A binder for this site faces a chemical problem: aromatic side chains, exposed backbone and charged groups lie side by side, across cysteine-rich loops, short strands and a helix. Covering the greasy parts risks taking water away from the polar ones without offering them a new partner.

The target is an insulin receptor-like protein from a bony vertebrate, and the binder is a helical miniprotein of 86 residues. Every structure and every effect on binding here is computed, not measured.

The target sequence: MCCRICPTICKSHGCTAEGLCCHSECLGNCSEPDDPTKCVACRNFYLDGRCVETCPPPYYHFQDWRCVNFSFCQDLHNKCKNSRRQGCHQYVIHNNKCIPECPSGYTMNSSNLMCTPCLGPCPKVCHLLEGEKTIDSVTSAQELRGCTIINGSLIINIRGGSECSGGRACRLLGSTLPVSTPEQCLETHQWSHARNNVLPNLGFTAQSWTHHNIVISFQ

The starting binder: MAETEFERWLRAQGASPQEIEDIAMGLLAIAYRARRRGESEEVAVARFREMLKPELGLTEEDEAWLDAGKIGKLEEFYREVVRRAE

Folding the sequences together gives this model.
């Protein structure tokens, strides 16, 4: 419609120079009338040289313009996962679509990349702005409310606590390679005290950690 | 016809002629939809950039190169692809 005047009955599909309507799955123009393999652009989705209304199994809808197979979506997912870059998405599959992330209330099954409903609160990964956060008050601790996994390190610096008094910090390592251990609190005898006696009074517990993450639970 | 810098770059990245044509088809869908909505070329090119990032795995260096020069590489490609389709 925008570049060539077509008969009204052709709608948005377009027409040839002779005024013959493009296939109903074409958008804007075509090289041959009534042929979904001859569209200049697709109204809905593109698959293997033809415009289709929906992507048939075993294909998935991608970015509202084409159909992709599982391995394409898996490659996007793995490229992000393996790169450790912060600006990418670990693509997942939901409702026959390859999308950047699971919708709210869903979590990914890593074996098939499919989103499934969470059985309770969904895991939420919170990335610390500078890779670490100092917890020096109830207020600063409560800023983590809603997170279940902290990507980064927590530095426990509560003045007046018996085991951490005098301005000493207890560092919970969660996201540095190659080291992540609970014994890296500055005063090793103070780690178990901070974990067992200080953190619960701030409203959460550090339950476990890996090379990259600290698992937390709020009361 | 004349090959844009973006097309040359895609071929240097190993894209086949069919892969480049597929990218152009996706761009035309964006362009035709933008025209129906009364959206500017600038908006359409921005949508195209966002579509390309995951498909091509664009790095920050790639994006800087795409934006370099008086006319962006994607803007040049957009204009040429639309012109060829008309």
């Amino acid at each position: 419609m925008c570049c060539r005047i077509c008969p009204t009955i052709c709608k948005s599909h377009g027409c040839t120079a002779e005024g013959l309507c493009c296939h109903s799955e074409c958008l804007g123009n075509c090289s041959e009338p009534d042929d979904p393999t001859k569209c200049v652009a697709c109204r809905n989705f593109y698959l293997d040289g033809r415009c289709v209304e929906t992507c048939p199994p075993p294909y998935y809808h991608f970015q509202d313009w084409r159909c992709v197979n599982f391995s394409f979506c898996q490659d996007l997912h793995n490229k992000c996962k393996n790169s450790r870059r912060q600006g990418c998405h670990q693509y997942v599959i939901h409702n026959n679509k390859c999308i950047p992330e699971c919708p709210s209330g869903y979590t990914m099954n890593s074996s098939n990349l499919m989103c499934t409903p969470c059985l309770g609160p969904c895991p939420k990964v919170c990335h610390l702005l500078e890779g670490e956060k100092t917890i020096d008050s109830v207020t600063s601790a409560q800023e983590l409310r809603g997170c279940t996994i902290i990507n980064g390190s927590l530095i426990i610096n509560i003045r007046g606590g018996s085991e951490c008094s005098g301005g000493r910090a207890c560092r919970l390592l969660g996201s540095t390679l190659p080291v992540s251990t609970p014994e890296q609190c500055l005063e090793t005898h103070q780690w178990s005290h901070a974990r067992n006696n200080v953190l619960p009074n701030l409203g959460f517990t550090a339950q476990s950690w890996t090379h990259h993450n600290i698992v937390i639970s709020f009361q | 016809m004349a090959e844009t810098e973006f097309e040359r770059w895609l071929r240097a990245q190993g894209a086949s002629p069919q892969e480049i044509e597929d990218i152009a088809m996706g761009l035309l869908a964006i362009a035709y939809r933008a025209r129906r909505r009364g959206e500017s070329e600038e908006v359409a090119v921005a949508r195209f950039r966002e579509m390309l990032k995951p498909e091509l795995g664009l790095t920050e260096e790639d994006e800087a190169w795409l934006d370099a020069g008086k006319i962006g590489k994607l803007e040049e490609f957009y204009r040429e692809v639309v012109r060829r389709a008309e």

Each mutant alters the running best, initially this starting binder, and is compared with it.

What happens with E86L? The binder's terminal Glu86 rests against the target's Cys3. Predicted binding is sharply reduced. The mutant has no reliable placement on the target, so its contacts cannot be read, but leucine may be too greasy for this chain end.

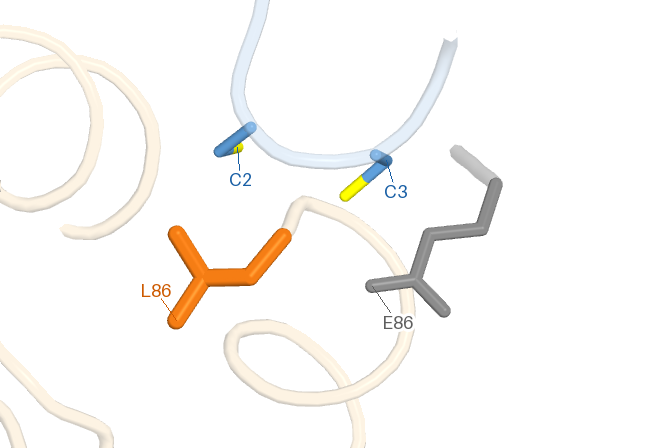
E86L laid onto the earlier pose near target Cys2 and Cys3, with the old side chain gray, the new one orange and target residues blue. Here and below, any dashes link polar atoms that lie close in one sampled model; a bond that most other predictions lack is treated as absent in the text.

How do R35Y and A85F fare together? The binder's Arg35 lies against target Cys2, and its Ala85 makes a backbone hydrogen bond to target Asn29. The modelled interface deteriorates badly, and the binder's position becomes uncertain. Either new ring could crowd the target's loops, but their effects cannot be separated.

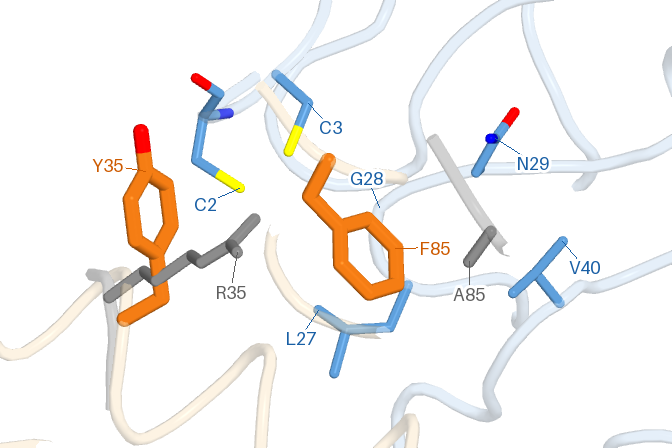
R35Y and A85F laid onto the earlier pose, near target Cys2, Cys3 and Asn29.

What about E86Q? This swaps the binder's Glu86, still against target Cys3, for an amide of similar shape. It is predicted to diminish binding, though less than leucine does, and again no dependable pose emerges. The pattern suggests that polarity helps here and negative charge helps more, although the Cys3 contact does not explain why.

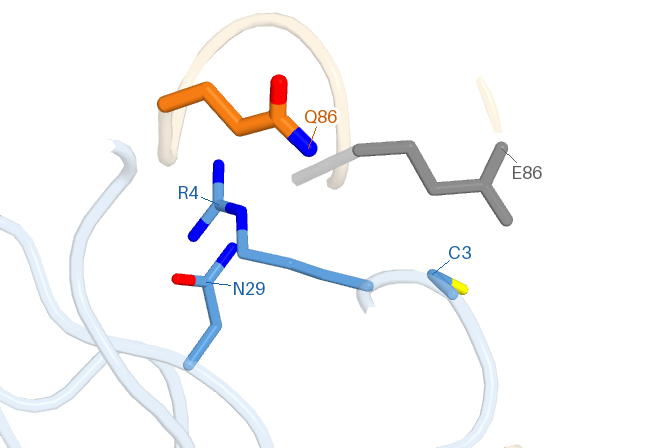
E86Q laid onto the earlier pose, near target Cys3, Arg4 and Asn29.

What do Y32G and A85T do? The binder's Tyr32 covers target Leu27, Gly28 and Ala41, while its Ala85 bonds through the backbone to target Asn29. Predicted binding is greatly reduced, with no settled arrangement of the chains. Glycine removes a broad ring and tends to loosen helices, a plausible cause, though the branched threonine may contribute.

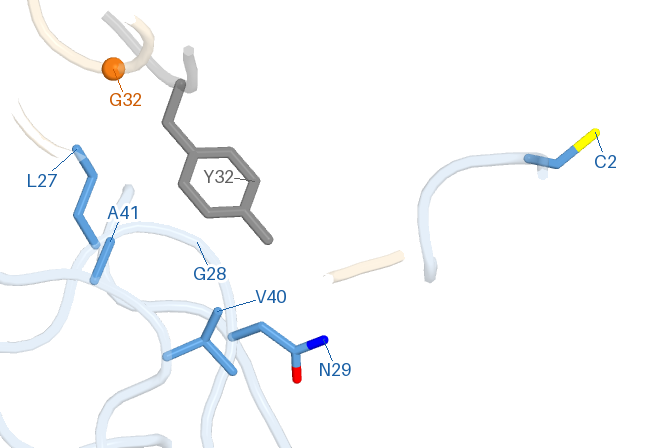
Y32G, with target Leu27, Gly28 and Ala41 among the residues drawn.

Does D22E make a difference? The binder's Asp22, in helix 2, both touches and hydrogen bonds to target Tyr46. The modelled interface improves, and this mutant becomes the running best. Glu22 keeps both interactions, and elsewhere the binder's Arg35 gains contact with target Met1. Glutamate suits a helix better than aspartate, and its extra carbon may let it reach the tyrosine more comfortably.

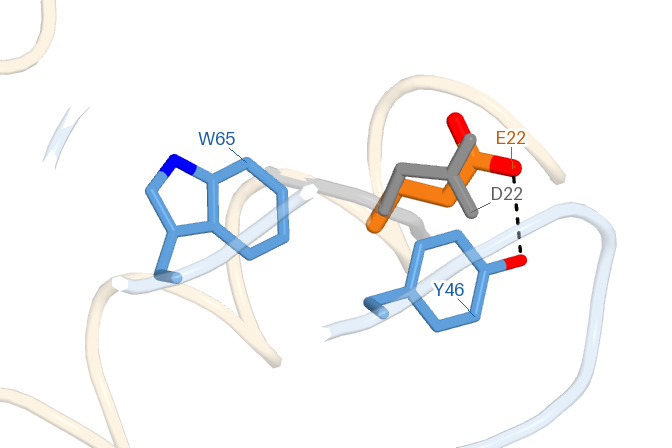
D22E beside target Tyr46 and Trp65.

How does the design respond to E22K with E55Y? The binder's Glu22 bonds to target Tyr46. Its Glu55, in helix 3, touches target Phe62, Trp65 and Arg66, hydrogen bonds to Gln63 and Trp65, and forms a salt bridge with Arg66.

The pair is predicted to diminish binding. Lys22 still touches Tyr46 but loses the hydrogen bond and brings positive charge near Arg66, while Tyr55 manages only a hydrogen bond to that arginine. A new contact between binder Arg36 and target Ser12 does not compensate. Removing either acid could be responsible.

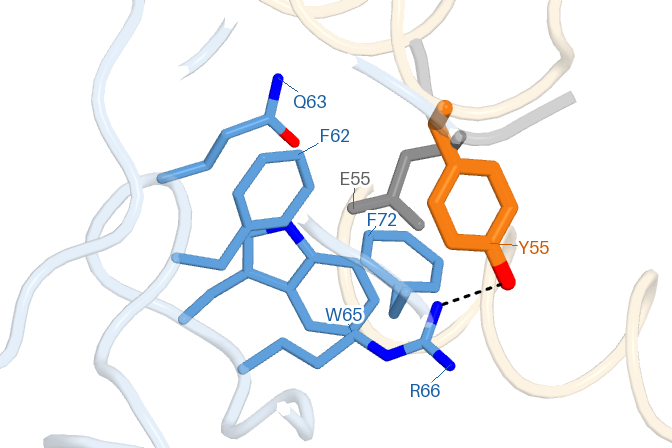
E55Y among target Phe62, Gln63, Trp65 and Arg66.

What comes of M51S and E86F? The binder's Met51 leans on target Gln63 and Trp65, with a backbone hydrogen bond to Gln63, and in the running best its Glu86 has a backbone bond to target Asn29. Predicted binding is heavily reduced, and the mutant cannot be placed with confidence. Serine is probably too short to cover the tryptophan, and phenylalanine removes the terminal glutamate, so both are suspects.

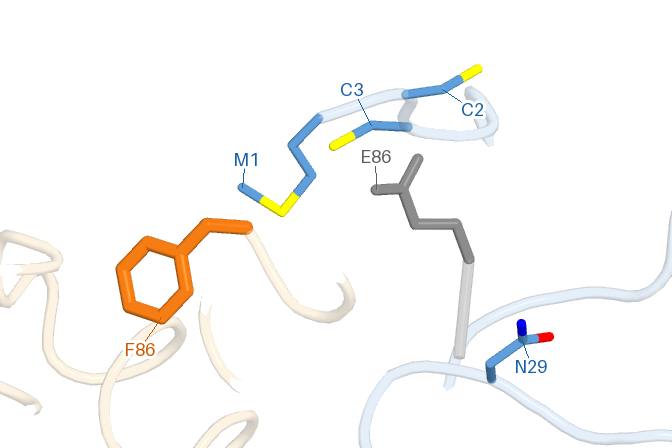
E86F laid onto the earlier pose, near target Met1, Cys3 and Asn29.

Where do G57F and E63L lead? The binder's Gly57, in a loop, only grazes target Lys79, and its Glu63 forms a salt bridge with target Arg85. The combination is predicted to boost binding, and both mutations join the running best.

Phe57 spreads across target Lys79, Cys80, Ser83, Arg85 and Cys88. Leu63 makes no lasting contact, and the binder's Pro54 loses touch with target Leu76. Lysine and arginine have hydrocarbon stems that, like cysteine, can accommodate a ring. That added surface may outweigh the lost salt bridge, though neither mutation is tested alone.

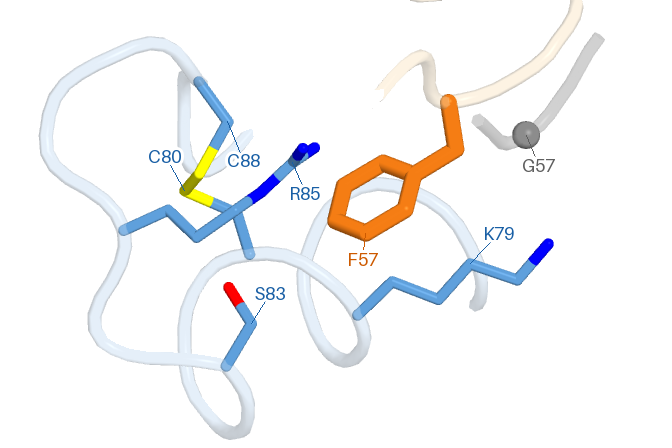
G57F with target Lys79, Cys80, Ser83, Arg85 and Cys88.

What is the effect of E55K? The binder's Glu55 sits against target Phe62 and Trp65, hydrogen bonds to Gln63 and Trp65, and pairs with Arg66. The modelled interface deteriorates severely, leaving no trustworthy pose. Lysine cannot accept those hydrogen bonds and would repel the arginine. Tyrosine also lacks the negative charge, so both results fit a need for an acid here.

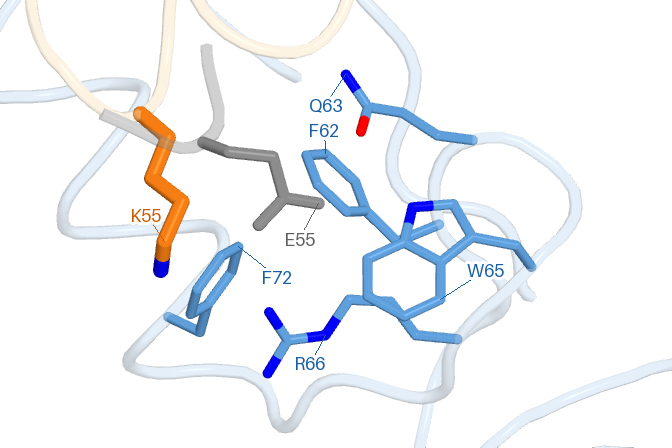
E55K near target Phe62, Gln63, Trp65 and Arg66.

How about L28E with R33I? The binder's Leu28 brushes target Val40 and Ala41, and its Arg33 hydrogen bonds to the backbone of target Arg43. Predicted binding is reduced by a wide margin, and the docking becomes uncertain. Glutamate may put charge in greasy surroundings, while isoleucine's side chain cannot donate a hydrogen bond. Either could explain the loss.

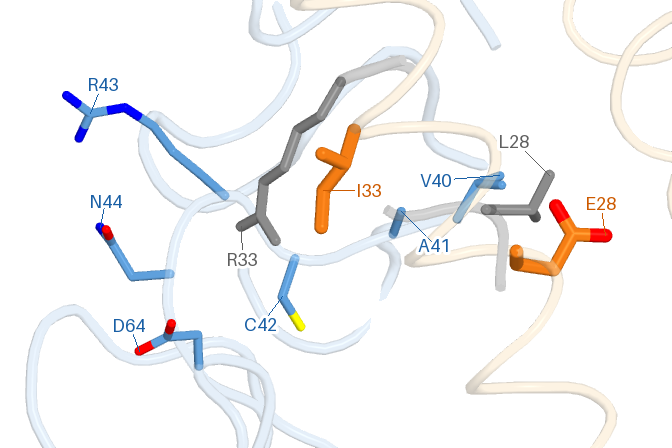
L28E and R33I laid onto the earlier pose, near target Val40, Ala41 and Arg43.

What follows from A29Q and Y78W? The binder's Ala29 makes only glancing contact with target Leu27, Ala41 and Cys42, and its Tyr78 has no consistent target partner. Predicted binding is improved, and both mutations are carried forward.

Gln29 hydrogen bonds to the backbone of target Cys42 and Asn44 and lies against Trp65, while the binder's Phe57 gives up target Ser83 and Cys88. An amide can both donate and accept hydrogen bonds, which suits exposed backbone. That is the likelier source of the gain, but Trp78, still without a target partner, could help through the binder's fold.

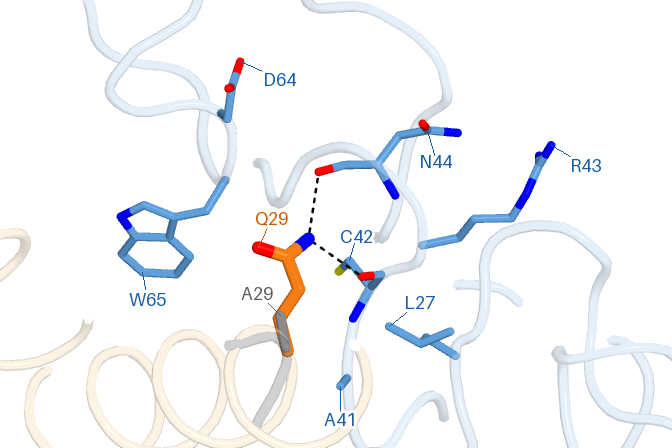
A29Q with target Cys42, Asn44 and Trp65 among its neighbours.

How do M51L and P54D turn out? The binder's Met51 touches target Trp65 and bonds through its backbone to Gln63, and its Pro54 nestles against target Phe62, Gln63 and Tyr91. Together they are predicted to diminish binding greatly.

Leu51 keeps Trp65 but loses the backbone bond. Asp54 touches both aromatic rings and hydrogen bonds to Gln63 and Tyr91. Other binder residues shift: Glu22 trades its Tyr46 bond for a salt bridge with target Arg66, and Glu55 loses Phe62 and Gln63. The new bonds may not repay the cost of placing a charge against those rings.

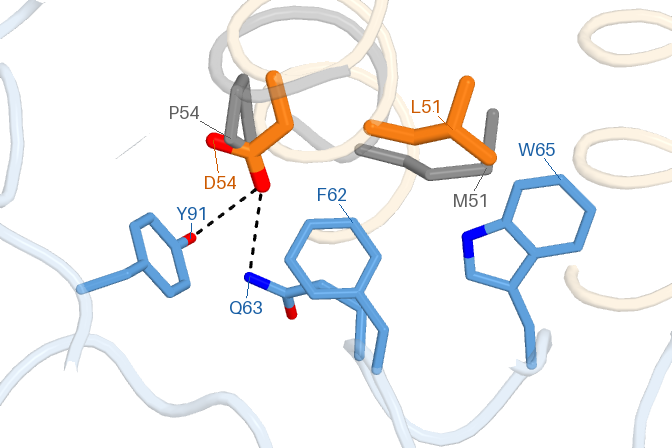
M51L and P54D with target Phe62, Gln63, Trp65 and Tyr91.

And if P54D is paired with R37A? The binder's Arg37 has no regular target contact, and its Pro54 sits against target Phe62, Gln63 and Tyr91. The modelled interface deteriorates steeply. Ala37 stays clear of the target, Asp54 holds only Tyr91, and the binder's Glu55 again loses its bond to target Gln63. The shared aspartate is the likely culprit, perhaps because proline's rigid, nonpolar ring helps position its neighbour.

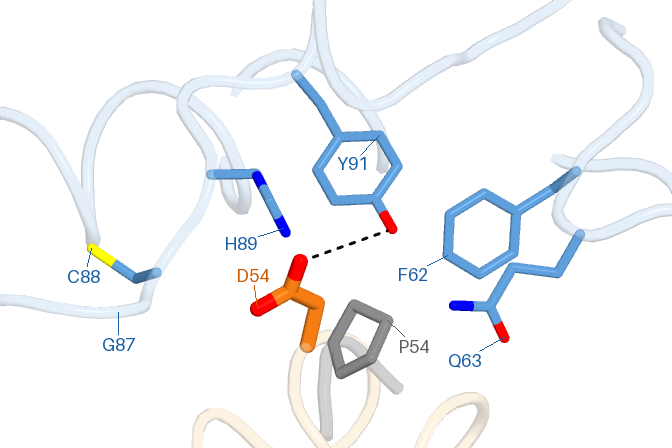
P54D near target Phe62, Gln63 and Tyr91.

Does L56P matter? The binder's Leu56, in helix 3, makes no sustained contact with the target. Predicted binding is reduced. Pro56 merely skims target Lys79, but nearby contacts rearrange. The backbone bond to target Gln63 passes from binder Met51 to Glu50, Pro54 exchanges target Tyr91 for Leu76, and Glu55 leaves Phe62. Proline probably distorts the helix that presents these residues.

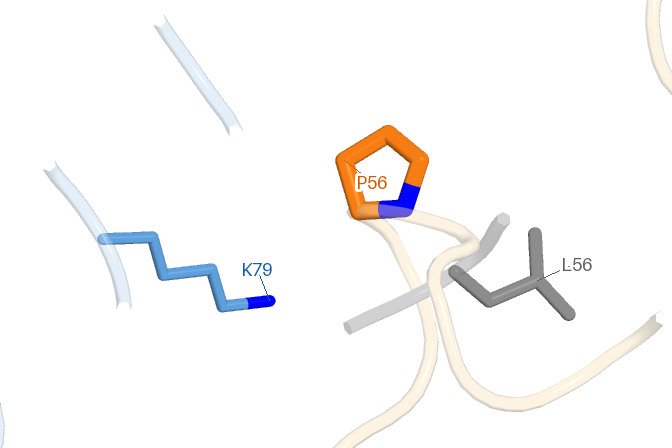
L56P beside target Lys79.

What if A68G accompanies L56P? Neither the binder's Leu56 nor its loop residue Ala68 engages the target steadily. This mutant is predicted to diminish binding. Pro56 again skims target Lys79, and the Gln63 bond moves as before. The binder's Glu22 also swaps its bond to target Tyr46 for Arg66, and its Met25 loses target Val40. Gly68 gains no contact and appears not to offset the proline.

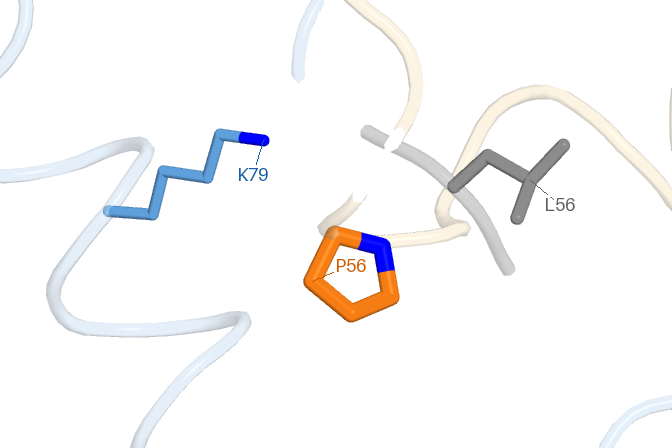
L56P, from the double mutant, beside target Lys79.

What does M51L do alone? The binder's Met51 lies against target Trp65, with its backbone bonded to Gln63. Predicted binding is essentially unchanged, so the running best keeps methionine. Leu51 preserves both interactions, and binder Arg33 gains a salt bridge with target Asp64. A similarly sized hydrophobic group seems sufficient, which points more firmly to P54D as the trouble in their earlier pairing.

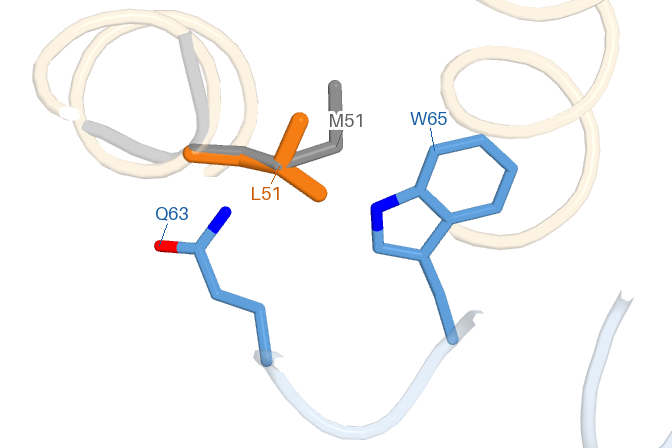
M51L with target Gln63 and Trp65.

The overall best design carries D22E, A29Q, G57F, E63L and Y78W. Its predicted binding is greatly improved over the start, and its interface is modelled with confidence.

Its sequence: MAETEFERWLRAQGASPQEIEEIAMGLLQIAYRARRRGESEEVAVARFREMLKPELFLTEEDLAWLDAGKIGKLEEFWREVVRRAE

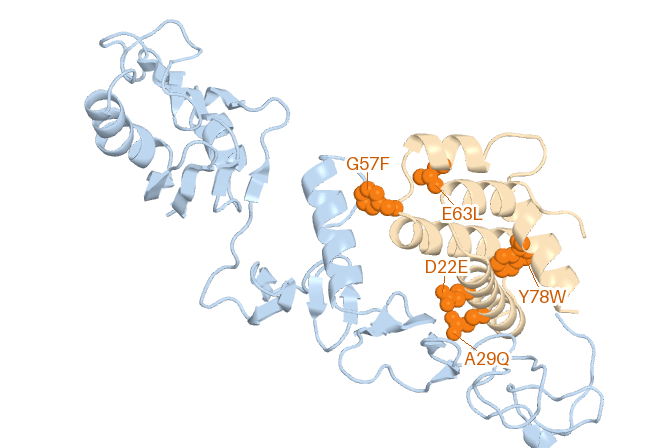
The final complex, with the target pale blue, the binder pale orange and side chains that differ from the start as orange spheres.

Along the binder's helix 2, the predictions favor glutamate at 22 for target Tyr46 and glutamine at 29 for the backbone of Cys42 and Asn44. Binder Met25 and Tyr32 cover the nonpolar patch around target Ala41, and Arg33 bonds to the backbone of target Arg43 and Asp64. Around helix 3, they favor methionine or leucine at 51 against target Trp65, proline at 54 against Phe62 and Tyr91, glutamate at 55 for Gln63, Trp65 and Arg66, and phenylalanine at 57 against Lys79, Cys80 and Arg85. The evidence for positions 29, 32, 33, 54 and 57 comes only from paired mutations, and position 25 is untested.

The predictions argue against positive charge facing target Arg66, aspartate at binder position 54, proline at 56, and replacing the binder's Glu86, even though it makes no steady contact in the final model.